# Substitutions in a nanobody against an Omnitrophota RNA-binding protein

The target was an RNA-binding protein from unclassified Candidatus Omnitrophota.

Target sequence: MPIIIDGWNLIRSGESDIDDIEEESIESAKKLISYLKTFQETHKDAITVVFDSSREYLDLNHDNNTALSVVPARNADEYIKKYVDEIPERQRRNLRVVSSDNDIYYYAKKSYAAPIKSEEFWHKLKFKPNRHNKLKP

Starting nanobody, numbered sequentially along the chain: QVQLVESGGGLVQAGGSLRLSCAASGIKSIIDRMAWYRQDPGKQRALVARIFLFDVPNYDDSVKGRFTISRDNAKNTVHLQMNSLKPEDTAVYYCNAPLFGGISAYWGQGTQVTVSS

Predicted structure:
């Protein structure tokens, strides 16, 4: 299922494992990307992460992972809302929109997408299976 | 079924230009990004350029300022304008479009670019 993420909002949310001492640093973005890659090892979800940034320091799309994209948008709120609008309504039910920004969250909800609060999504990123939960097929 | 067809490859002298095109057909849903990858013998494919919705581009450092990616949404076509070509740019170039919402992607068959000294 598709996931679109408000990148800085997720990094700075209350349940975040990322210590963003140096505001909006590339190191914080790299840490988030590492969590998302780990999540994709057990979840077959395509992920788009949108950062408010200049294009220069968020060029993190160097890997071969076609299911993970980092978008350096001038305005992440605007990009995410327009992204939701481009998806036909019948397909939006499967679009997960990750942000605790009320403007984005309720925009996604009224548009029939599936908003997730950033704190809730951190619980999914930090989930570690107990013994024997890593089953072979 | 979505099919990607690349064109525009060939042999060119160093310093020259080529324009690669990739036409996507069989589209039933949004294509939210398209990309060009390259493959060197014995290596995995590597991202060269990607274009997101609303014409947001992203480039590998080795091609910034020389290559330009663009998208024609009306024709579901992506282009790679390759200027100031170097022998190091010699590779097979692949067009890529991920399946919306899935981890699977569609790939073209590849087009050879050869840059001679």
């Amino acid at each position: 299922m598709p996931i679109i993420i408000d990148g800085w909002n997720l990094i700075r949310s209350g349940e975040s494992d990322i210590d963003d001492i140096e505001e909006e640093s590339i190191e914080s973005a790299k840490k988030l990307i590492s969590y998302l890659k780990t999540f994709q090892e057990t979840h077959k979800d395509a992920i788009t992460v949108v950062f408010d940034s200049s294009r220069e320091y968020l060029d993190l799309n160097h890997d071969n992972n076609t299911a993970l994209s980092v978008v350096p948008a001038r305005n992440a709120d605007e990009y995410i809302k327009k992204y939701v609008d481009e998806i036909p309504e019948r397909q939006r039910r499967n679009l997960r929109v990750v942000s605790s920004d009320n403007d984005i969250y309720y925009y996604a909800k009224k548009s029939y997408a599936a908003p997730i609060k950033s704190e809730e999504f951190w619980h999914k990123l930090k989930f570690k299976p107990n013994r024997h939960n890593k089953l072979k097929p | 079924q979505v099919q990607l067809v690349e064109s525009g490859g060939g042999l060119v002298q160093a310093g020259g230009s080529l324009r690669l095109s990739c036409a996507a057909s069989g589209i039933k849903s949004i294509i939210d990004r398209m990309a060009w990858y390259r493959q060197d013998p014995g290596k995995q494919r590597a991202l060269v350029a990607r274009i997101f919705l609303f014409d947001v581009p992203n480039y590998d450092d080795s091609v910034k300022g020389r290559f330009t990616i663009s998208r024609d949404n009306a024709k579901n076509t992506v282009h790679l304008q390759m200027n100031s070509l170097k022998p190091e740019d010699t590779a097979v170039y692949y067009c890529n479009a991920p399946l919306f919402g899935g981890i699977s992607a569609y790939w073209g068959q590849g087009t050879q670019v050869t840059v001679s000294s």

All structures and effects on binding described here were computed predictions, not laboratory measurements.

## Variant 1

The substitution was arginine 33 to glutamate in CDR1, where the arginine lay against target Ser69 and hydrogen-bonded to it. The binder with glutamate was predicted to be a far weaker hit than the starting design, which remained the current lead. It could not be placed reliably on the target. Replacing a long, positive hydrogen-bond donor with an acid probably left Ser69 without a suitable partner.

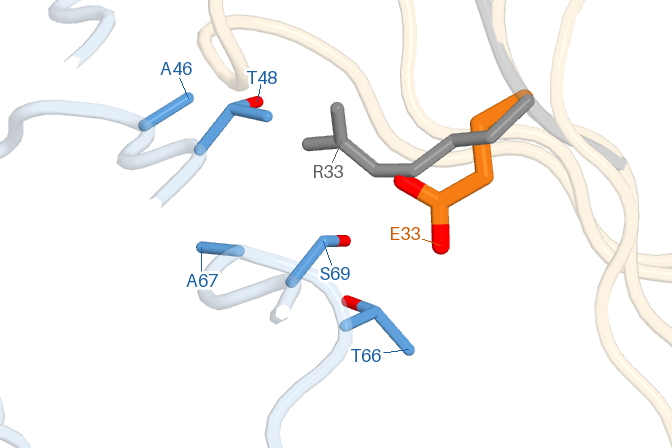
Arginine 33 (gray) to glutamate (orange), with the variant superposed on the earlier pose and target Ala46, Thr48, Thr66, Ala67 and Ser69 in blue. Throughout, dashed lines are the polar contacts of just the one model drawn; the text counts only contacts that most of the models share.

## Variant 2

In CDR2, valine 56, which rested on target Pro72 and Tyr79, was changed to leucine. With the binder carrying leucine, predicted affinity fell sharply. No dependable binding geometry emerged, so I could only infer that the longer side chain did not fit against those rings.

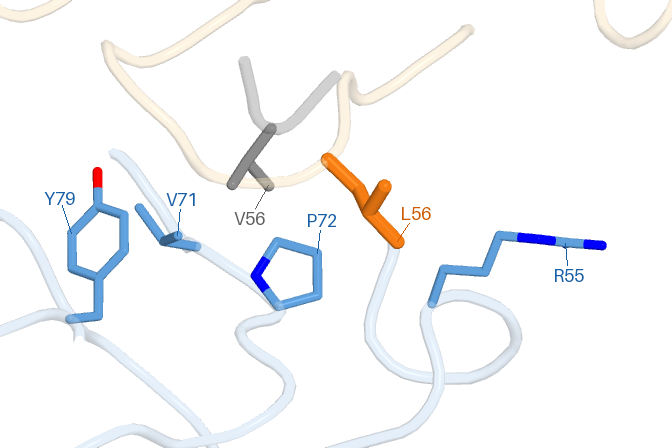
Valine 56 to leucine, superposed on the earlier pose, near target Arg55, Val71, Pro72 and Tyr79.

## Variant 3

Serine 29 to isoleucine altered a CDR1 residue that only grazed target Gln91. When it was introduced into the current lead, modelled binding declined. The isoleucine found no lasting partner. CDR2 gained packing on target Tyr79 and Lys82, but hydrogen bonds from binder Asp32 to target Tyr83 and from the framework to target Asn64 disappeared, suggesting an indirect cost.

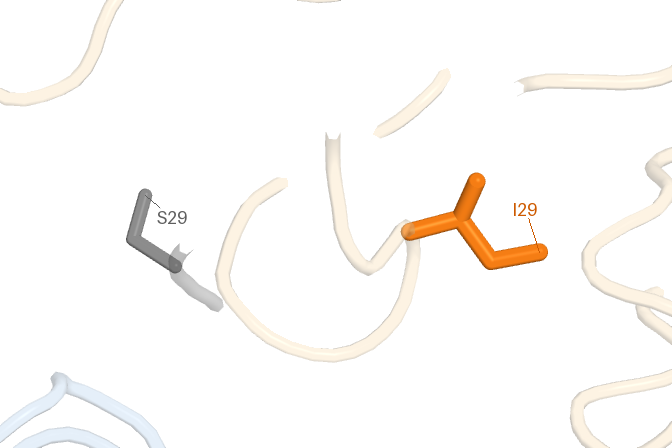
Serine 29 to isoleucine, with the earlier binder superposed on the new pose and no target residue close enough to draw.

## Variant 4

This variant combined serine 29 to leucine, beside target Gln91, with isoleucine 103 to leucine, where CDR3 met target Lys44 and Ala67. The result was a weaker predicted hit than the current lead. Binder Leu103 kept the same partners, while Leu29 had no stable contact. The hydrogen bonds lost in variant 3 went again, which cast suspicion on a hydrophobic residue at 29 without clearing Leu103.

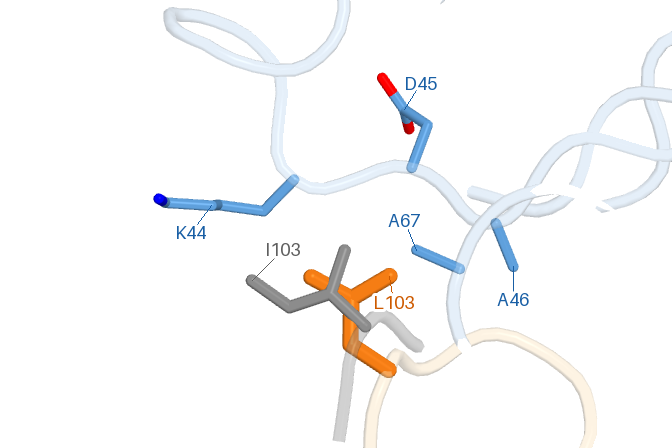
Isoleucine 103 to leucine beside target Lys44, Asp45, Ala46 and Ala67.

## Variant 5

Aspartate 32 to tyrosine in CDR1 came with glycine 102 to aspartate in CDR3. The original aspartate touched and hydrogen-bonded to target Tyr83, and the glycine brushed target Ala46. With both in the binder, computed affinity fell. Binder Tyr32 still leaned on target Tyr83 but without the hydrogen bond, and CDR2 lost packing on target Pro72 and Glu86. The missing bond may have mattered, though neither substitution was tested alone.

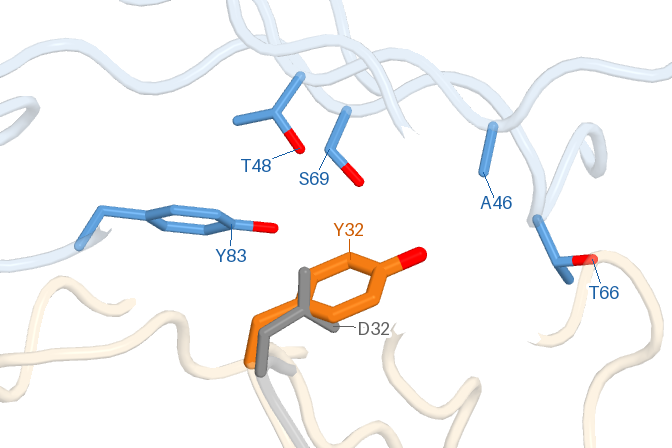
Aspartate 32 to tyrosine among target Ala46, Thr48, Thr66, Ser69 and Tyr83.

## Variant 6

Leucine 53 to phenylalanine in CDR2 was paired with phenylalanine 100 to tyrosine in CDR3. The leucine had contacted target Tyr83 and Glu86, and the original phenylalanine target Pro2, Tyr83 and Ile87. On their introduction, predicted binding declined steeply. The nanobody shifted, its Phe53 meeting target Tyr79 and Glu86 and its Tyr100 only skimming the old patch. A hydroxyl may have suited that nonpolar patch poorly, or the bulk at 53 may have displaced the binder.

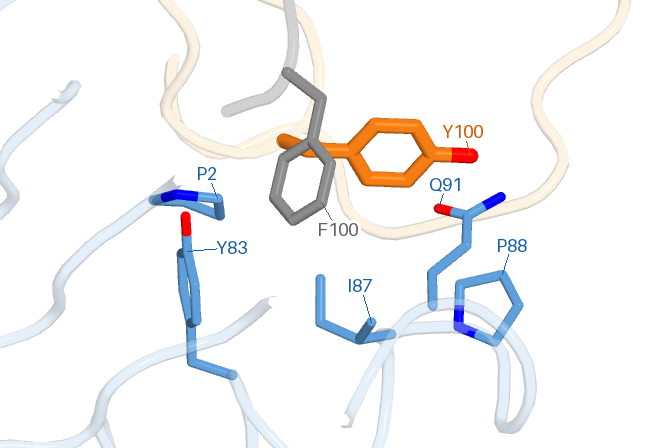
Phenylalanine 100 to tyrosine near target Pro2, Tyr83, Ile87, Pro88 and Gln91.

## Variant 7

Tyrosine 59 to tryptophan enlarged a CDR2 residue in marginal contact with target Asp59. This binder was modelled as a weaker hit than the current lead. The tryptophan only grazed target Tyr57, while binder Leu47 and Arg50 lost interactions with target Asn61, and binder Gln44 its bond to target Asn64. The larger ring apparently unsettled its neighbours for little return.

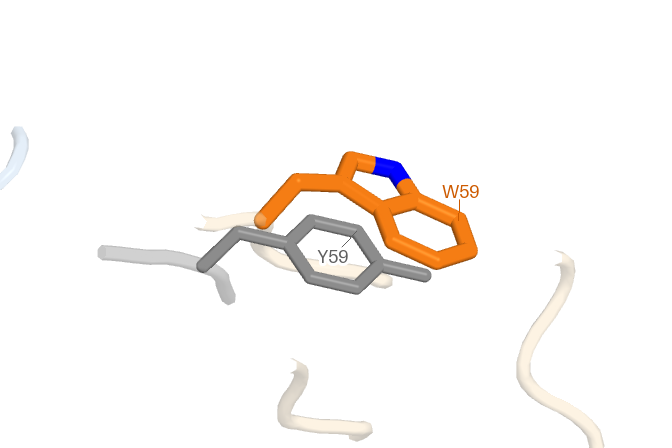
Tyrosine 59 to tryptophan, with no target residue close enough to draw.

## Variant 8

Proline 57 to threonine changed a CDR2 residue with no persistent target contact. Once the binder carried threonine, its predicted affinity rose, and this variant became the current lead. The threonine had no steady contact either, so the interface did not explain the gain. Releasing proline's backbone constraint may have helped the flanking binder residues, Val56 and Asn58, to settle.

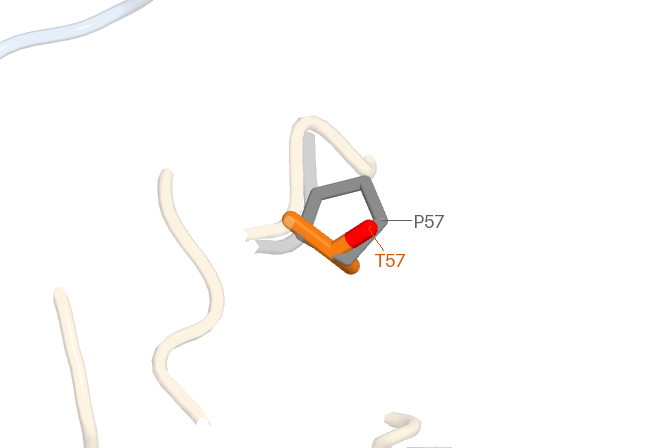
Proline 57 to threonine, with no target residue near enough to show.

## Variant 9

Aspartate 32 to serine was combined with glycine 102 to leucine. The aspartate had hydrogen-bonded to target Tyr83, and the glycine lightly touched target Ala46 and Ala67. When these entered the current lead, computed binding declined greatly. Binder Ser32 touched target Tyr83 without bonding, and binder Leu102 merely brushed target Ala46. Hydrogen bonds to target Ser69 and Asn61 also went. As in variant 5, losing the carboxylate was a plausible cause, confounded by the change at 102.

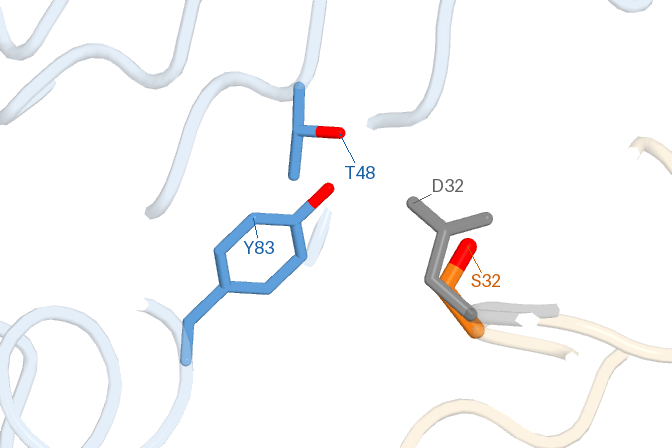
Aspartate 32 to serine beside target Thr48 and Tyr83.

## Variant 10

CDR2 received arginine 50 to tyrosine and phenylalanine 54 to alanine. The arginine had hydrogen-bonded to target Asn61, and the phenylalanine had spanned Tyr79, Lys82, Tyr83 and Glu86 on a target helix. The variant was a far weaker predicted hit than the current lead. Binder Tyr50 kept a bond to target Asn61 and touched target Leu58, but the alanine reached only target Tyr79 and Lys82, and the pose moved. Lost coverage of the helix seemed the likelier cause, though it was not isolated.

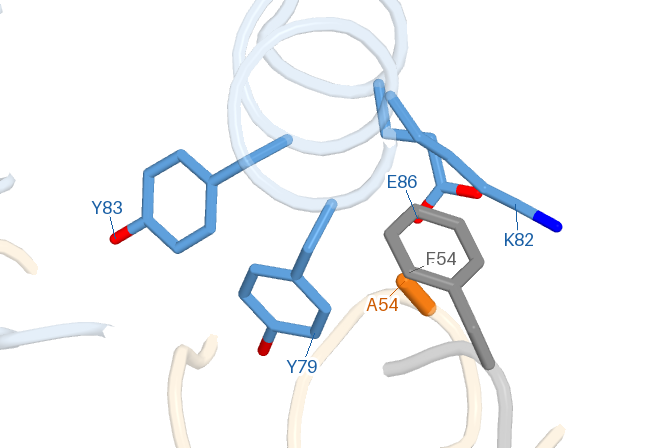
Phenylalanine 54 to alanine facing target Tyr79, Lys82, Tyr83 and Glu86.

## Variant 11

Arginine 33 to threonine came with asparagine 58 to tyrosine in CDR2. The arginine had hydrogen-bonded to the target's Ser69 and Thr66 backbone, and the asparagine to its Asn61. With this pair, the binder's expected affinity fell a long way. The threonine scarcely reached target Ser69, and the tyrosine lay against target Tyr57 and Asp59 instead. Giving up polar anchors at both positions probably outweighed the new packing.

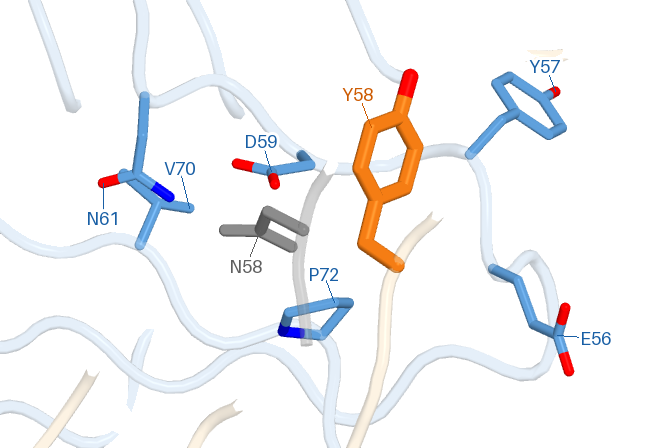
Asparagine 58 to tyrosine near target Glu56, Tyr57, Asp59, Asn61, Val70 and Pro72.

## Variant 12

CDR3 received proline 98 to lysine and isoleucine 103 to threonine. The proline had grazed target Thr66, and the isoleucine had rested on target Lys44 and Ala67. When both were introduced, predicted binding improved, and they joined Thr57 in the current lead.

The lysine only brushed target Ala46 and Thr66, whereas binder Thr103 sat against target Ala46 and Ala67 and made a backbone hydrogen bond to target Thr66. Binder Phe100 gained packing on target Tyr83 and Leu95, although binder Gly101 lost its bond to target Met1. The loop seemed to have reseated, and either substitution could have been responsible.

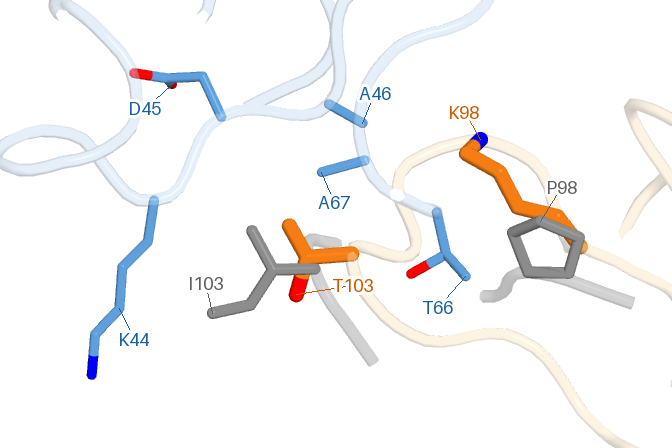
Isoleucine 103 to threonine and proline 98 to lysine beside target Lys44, Asp45, Ala46, Thr66 and Ala67.

## Variant 13

Leucine 53 to isoleucine was paired with asparagine 58 to glycine. The leucine had touched target Tyr83, while the asparagine had contacted target Leu58 and hydrogen-bonded to target Asn61. This binder was computed to be a weaker hit than the current lead. The isoleucine met target Glu86 instead, and the glycine hardly reached target Glu56. Binder Arg33 lost its hydrogen bonds as binder Lys98 took up target Thr66 and Ser69. Both the missing amide and the altered branching could have contributed.

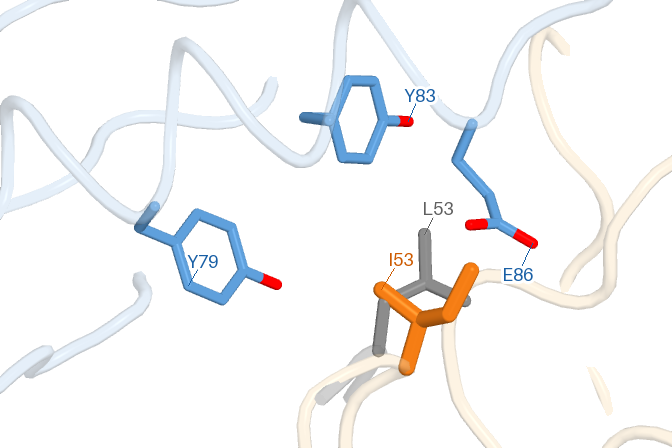
Leucine 53 to isoleucine facing target Tyr79, Tyr83 and Glu86.

## Variant 14

Arginine 33 to serine came with glycine 102 to glutamate. The arginine had hydrogen-bonded to target Ser69 and the backbone of target Thr66 and Leu68, and the glycine had skimmed target Ala46. With the binder carrying both, predicted affinity rose, and the variant became the current lead.

The serine made no stable contact, and the glutamate only brushed target Ala46 and Thr66. Binder Lys98, however, now lay on target Thr66 and hydrogen-bonded to the target's Ser69 and Leu68 backbone. It appeared to have inherited the arginine's role, which was impossible in variants 1 and 11, where position 98 was still proline. The separate contributions of serine and glutamate remained unknown.

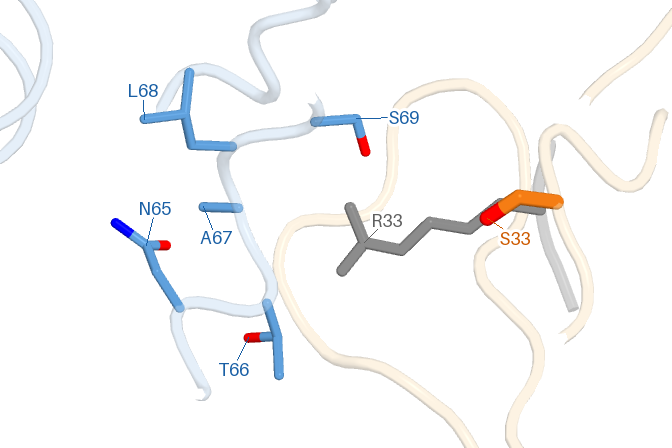
Arginine 33 to serine alongside target Asn65, Thr66, Ala67, Leu68 and Ser69.

## Variant 15

Serine 29 to asparagine changed the CDR1 residue in light contact with target Gln91. When it was introduced, modelled binding held about steady, and the current lead kept its serine. The asparagine touched Gln91 just as lightly. This peripheral site seemed to tolerate a polar side chain better than a hydrophobic one.

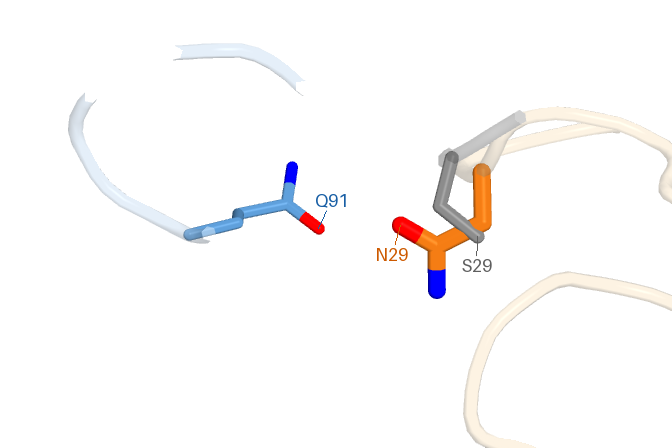
Serine 29 to asparagine near target Gln91.

## Variant 16

Phenylalanine 52 to leucine in CDR2 was combined with phenylalanine 100 to glycine. The first ring had covered target Val70, Val71 and Pro72, and the second target Pro2, Tyr83, Ile87 and Leu95. The variant was predicted to be a much weaker hit than the current lead. The leucine retained only target Val71, and the glycine scarcely met target Tyr83. Reduced hydrophobic burial was the likely reason, though I could not apportion it between the sites.

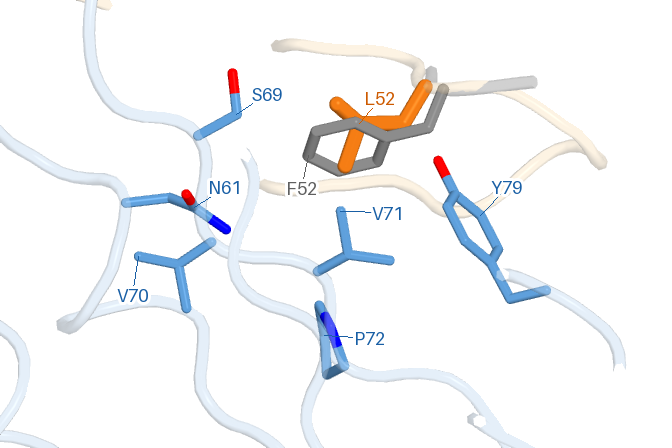
Phenylalanine 52 to leucine among target Asn61, Ser69, Val70, Val71, Pro72 and Tyr79.

## Variant 17

Leucine 53 to isoleucine was paired with serine 104 to leucine in CDR3. The original leucine had rested on target Tyr83 and Glu86, and the serine had grazed target Thr66. With these in the binder, expected affinity fell, and the current lead stood. Binder Ile53 added target Tyr79 to its contacts, binder Leu104 stayed marginal, and binder Thr103 lost its packing on target Ala67. The contacts gave no clear explanation, and isoleucine at 53 was never tested alone.

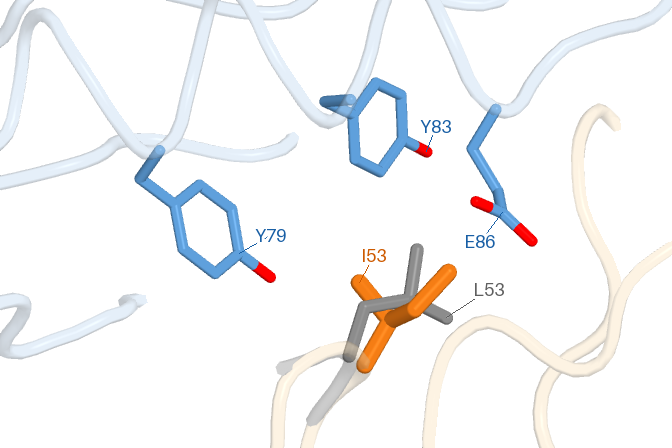
Leucine 53 to isoleucine beside target Tyr79, Tyr83 and Glu86.

## The best design and what the target favored

Variant 14 was the best design, with predicted binding far better than at the start. It carried arginine 33 to serine, proline 57 to threonine, proline 98 to lysine, glycine 102 to glutamate and isoleucine 103 to threonine, and its interface was modelled with confidence.

Final sequence: QVQLVESGGGLVQAGGSLRLSCAASGIKSIIDSMAWYRQDPGKQRALVARIFLFDVTNYDDSVKGRFTISRDNAKNTVHLQMNSLKPEDTAVYYCNAKLFGETSAYWGQGTQVTVSS

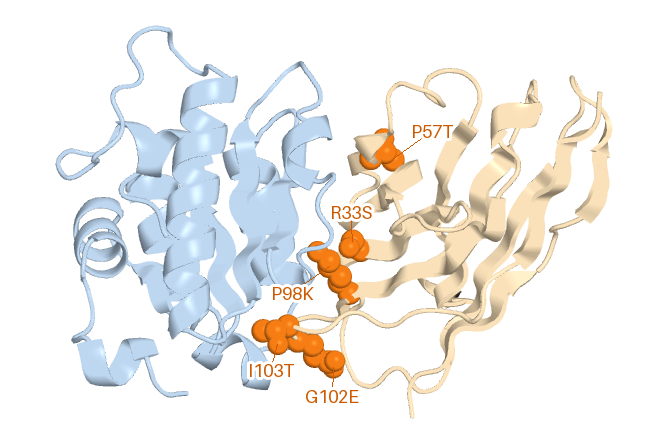
The final complex, with the target pale blue, the binder pale orange and side chains that differ from the start as orange spheres.

The predictions favored keeping a closely fitted hydrophobic centre. Binder Phe52 and Val56 covered the target strand around Val71 and Pro72, binder Leu53 and Phe54 lay along the target helix from Tyr79 to Glu86, and binder Phe100 met target Pro2, Tyr83, Ile87 and Leu95. Every variant that altered this set fared worse, although only the change at 56 was tested alone.

Around that centre, they favored hydrogen-bonding side chains: aspartate at 32 for target Tyr83, asparagine at 58 for target Asn61, and a long, positive donor for target Ser69 and the neighbouring backbone. In the best design that donor was binder Lys98, accompanied by a small serine at 33, while threonine at 103 held the target loops at Ala46 and Thr66. Threonine was preferred to proline at 57 despite making no steady contact.

The predictions argued against hydrophobic residues at binder position 29, extra bulk at 56 or 59, trimming the central phenylalanines, and removing the arginine at 33 before another donor could reach target Ser69.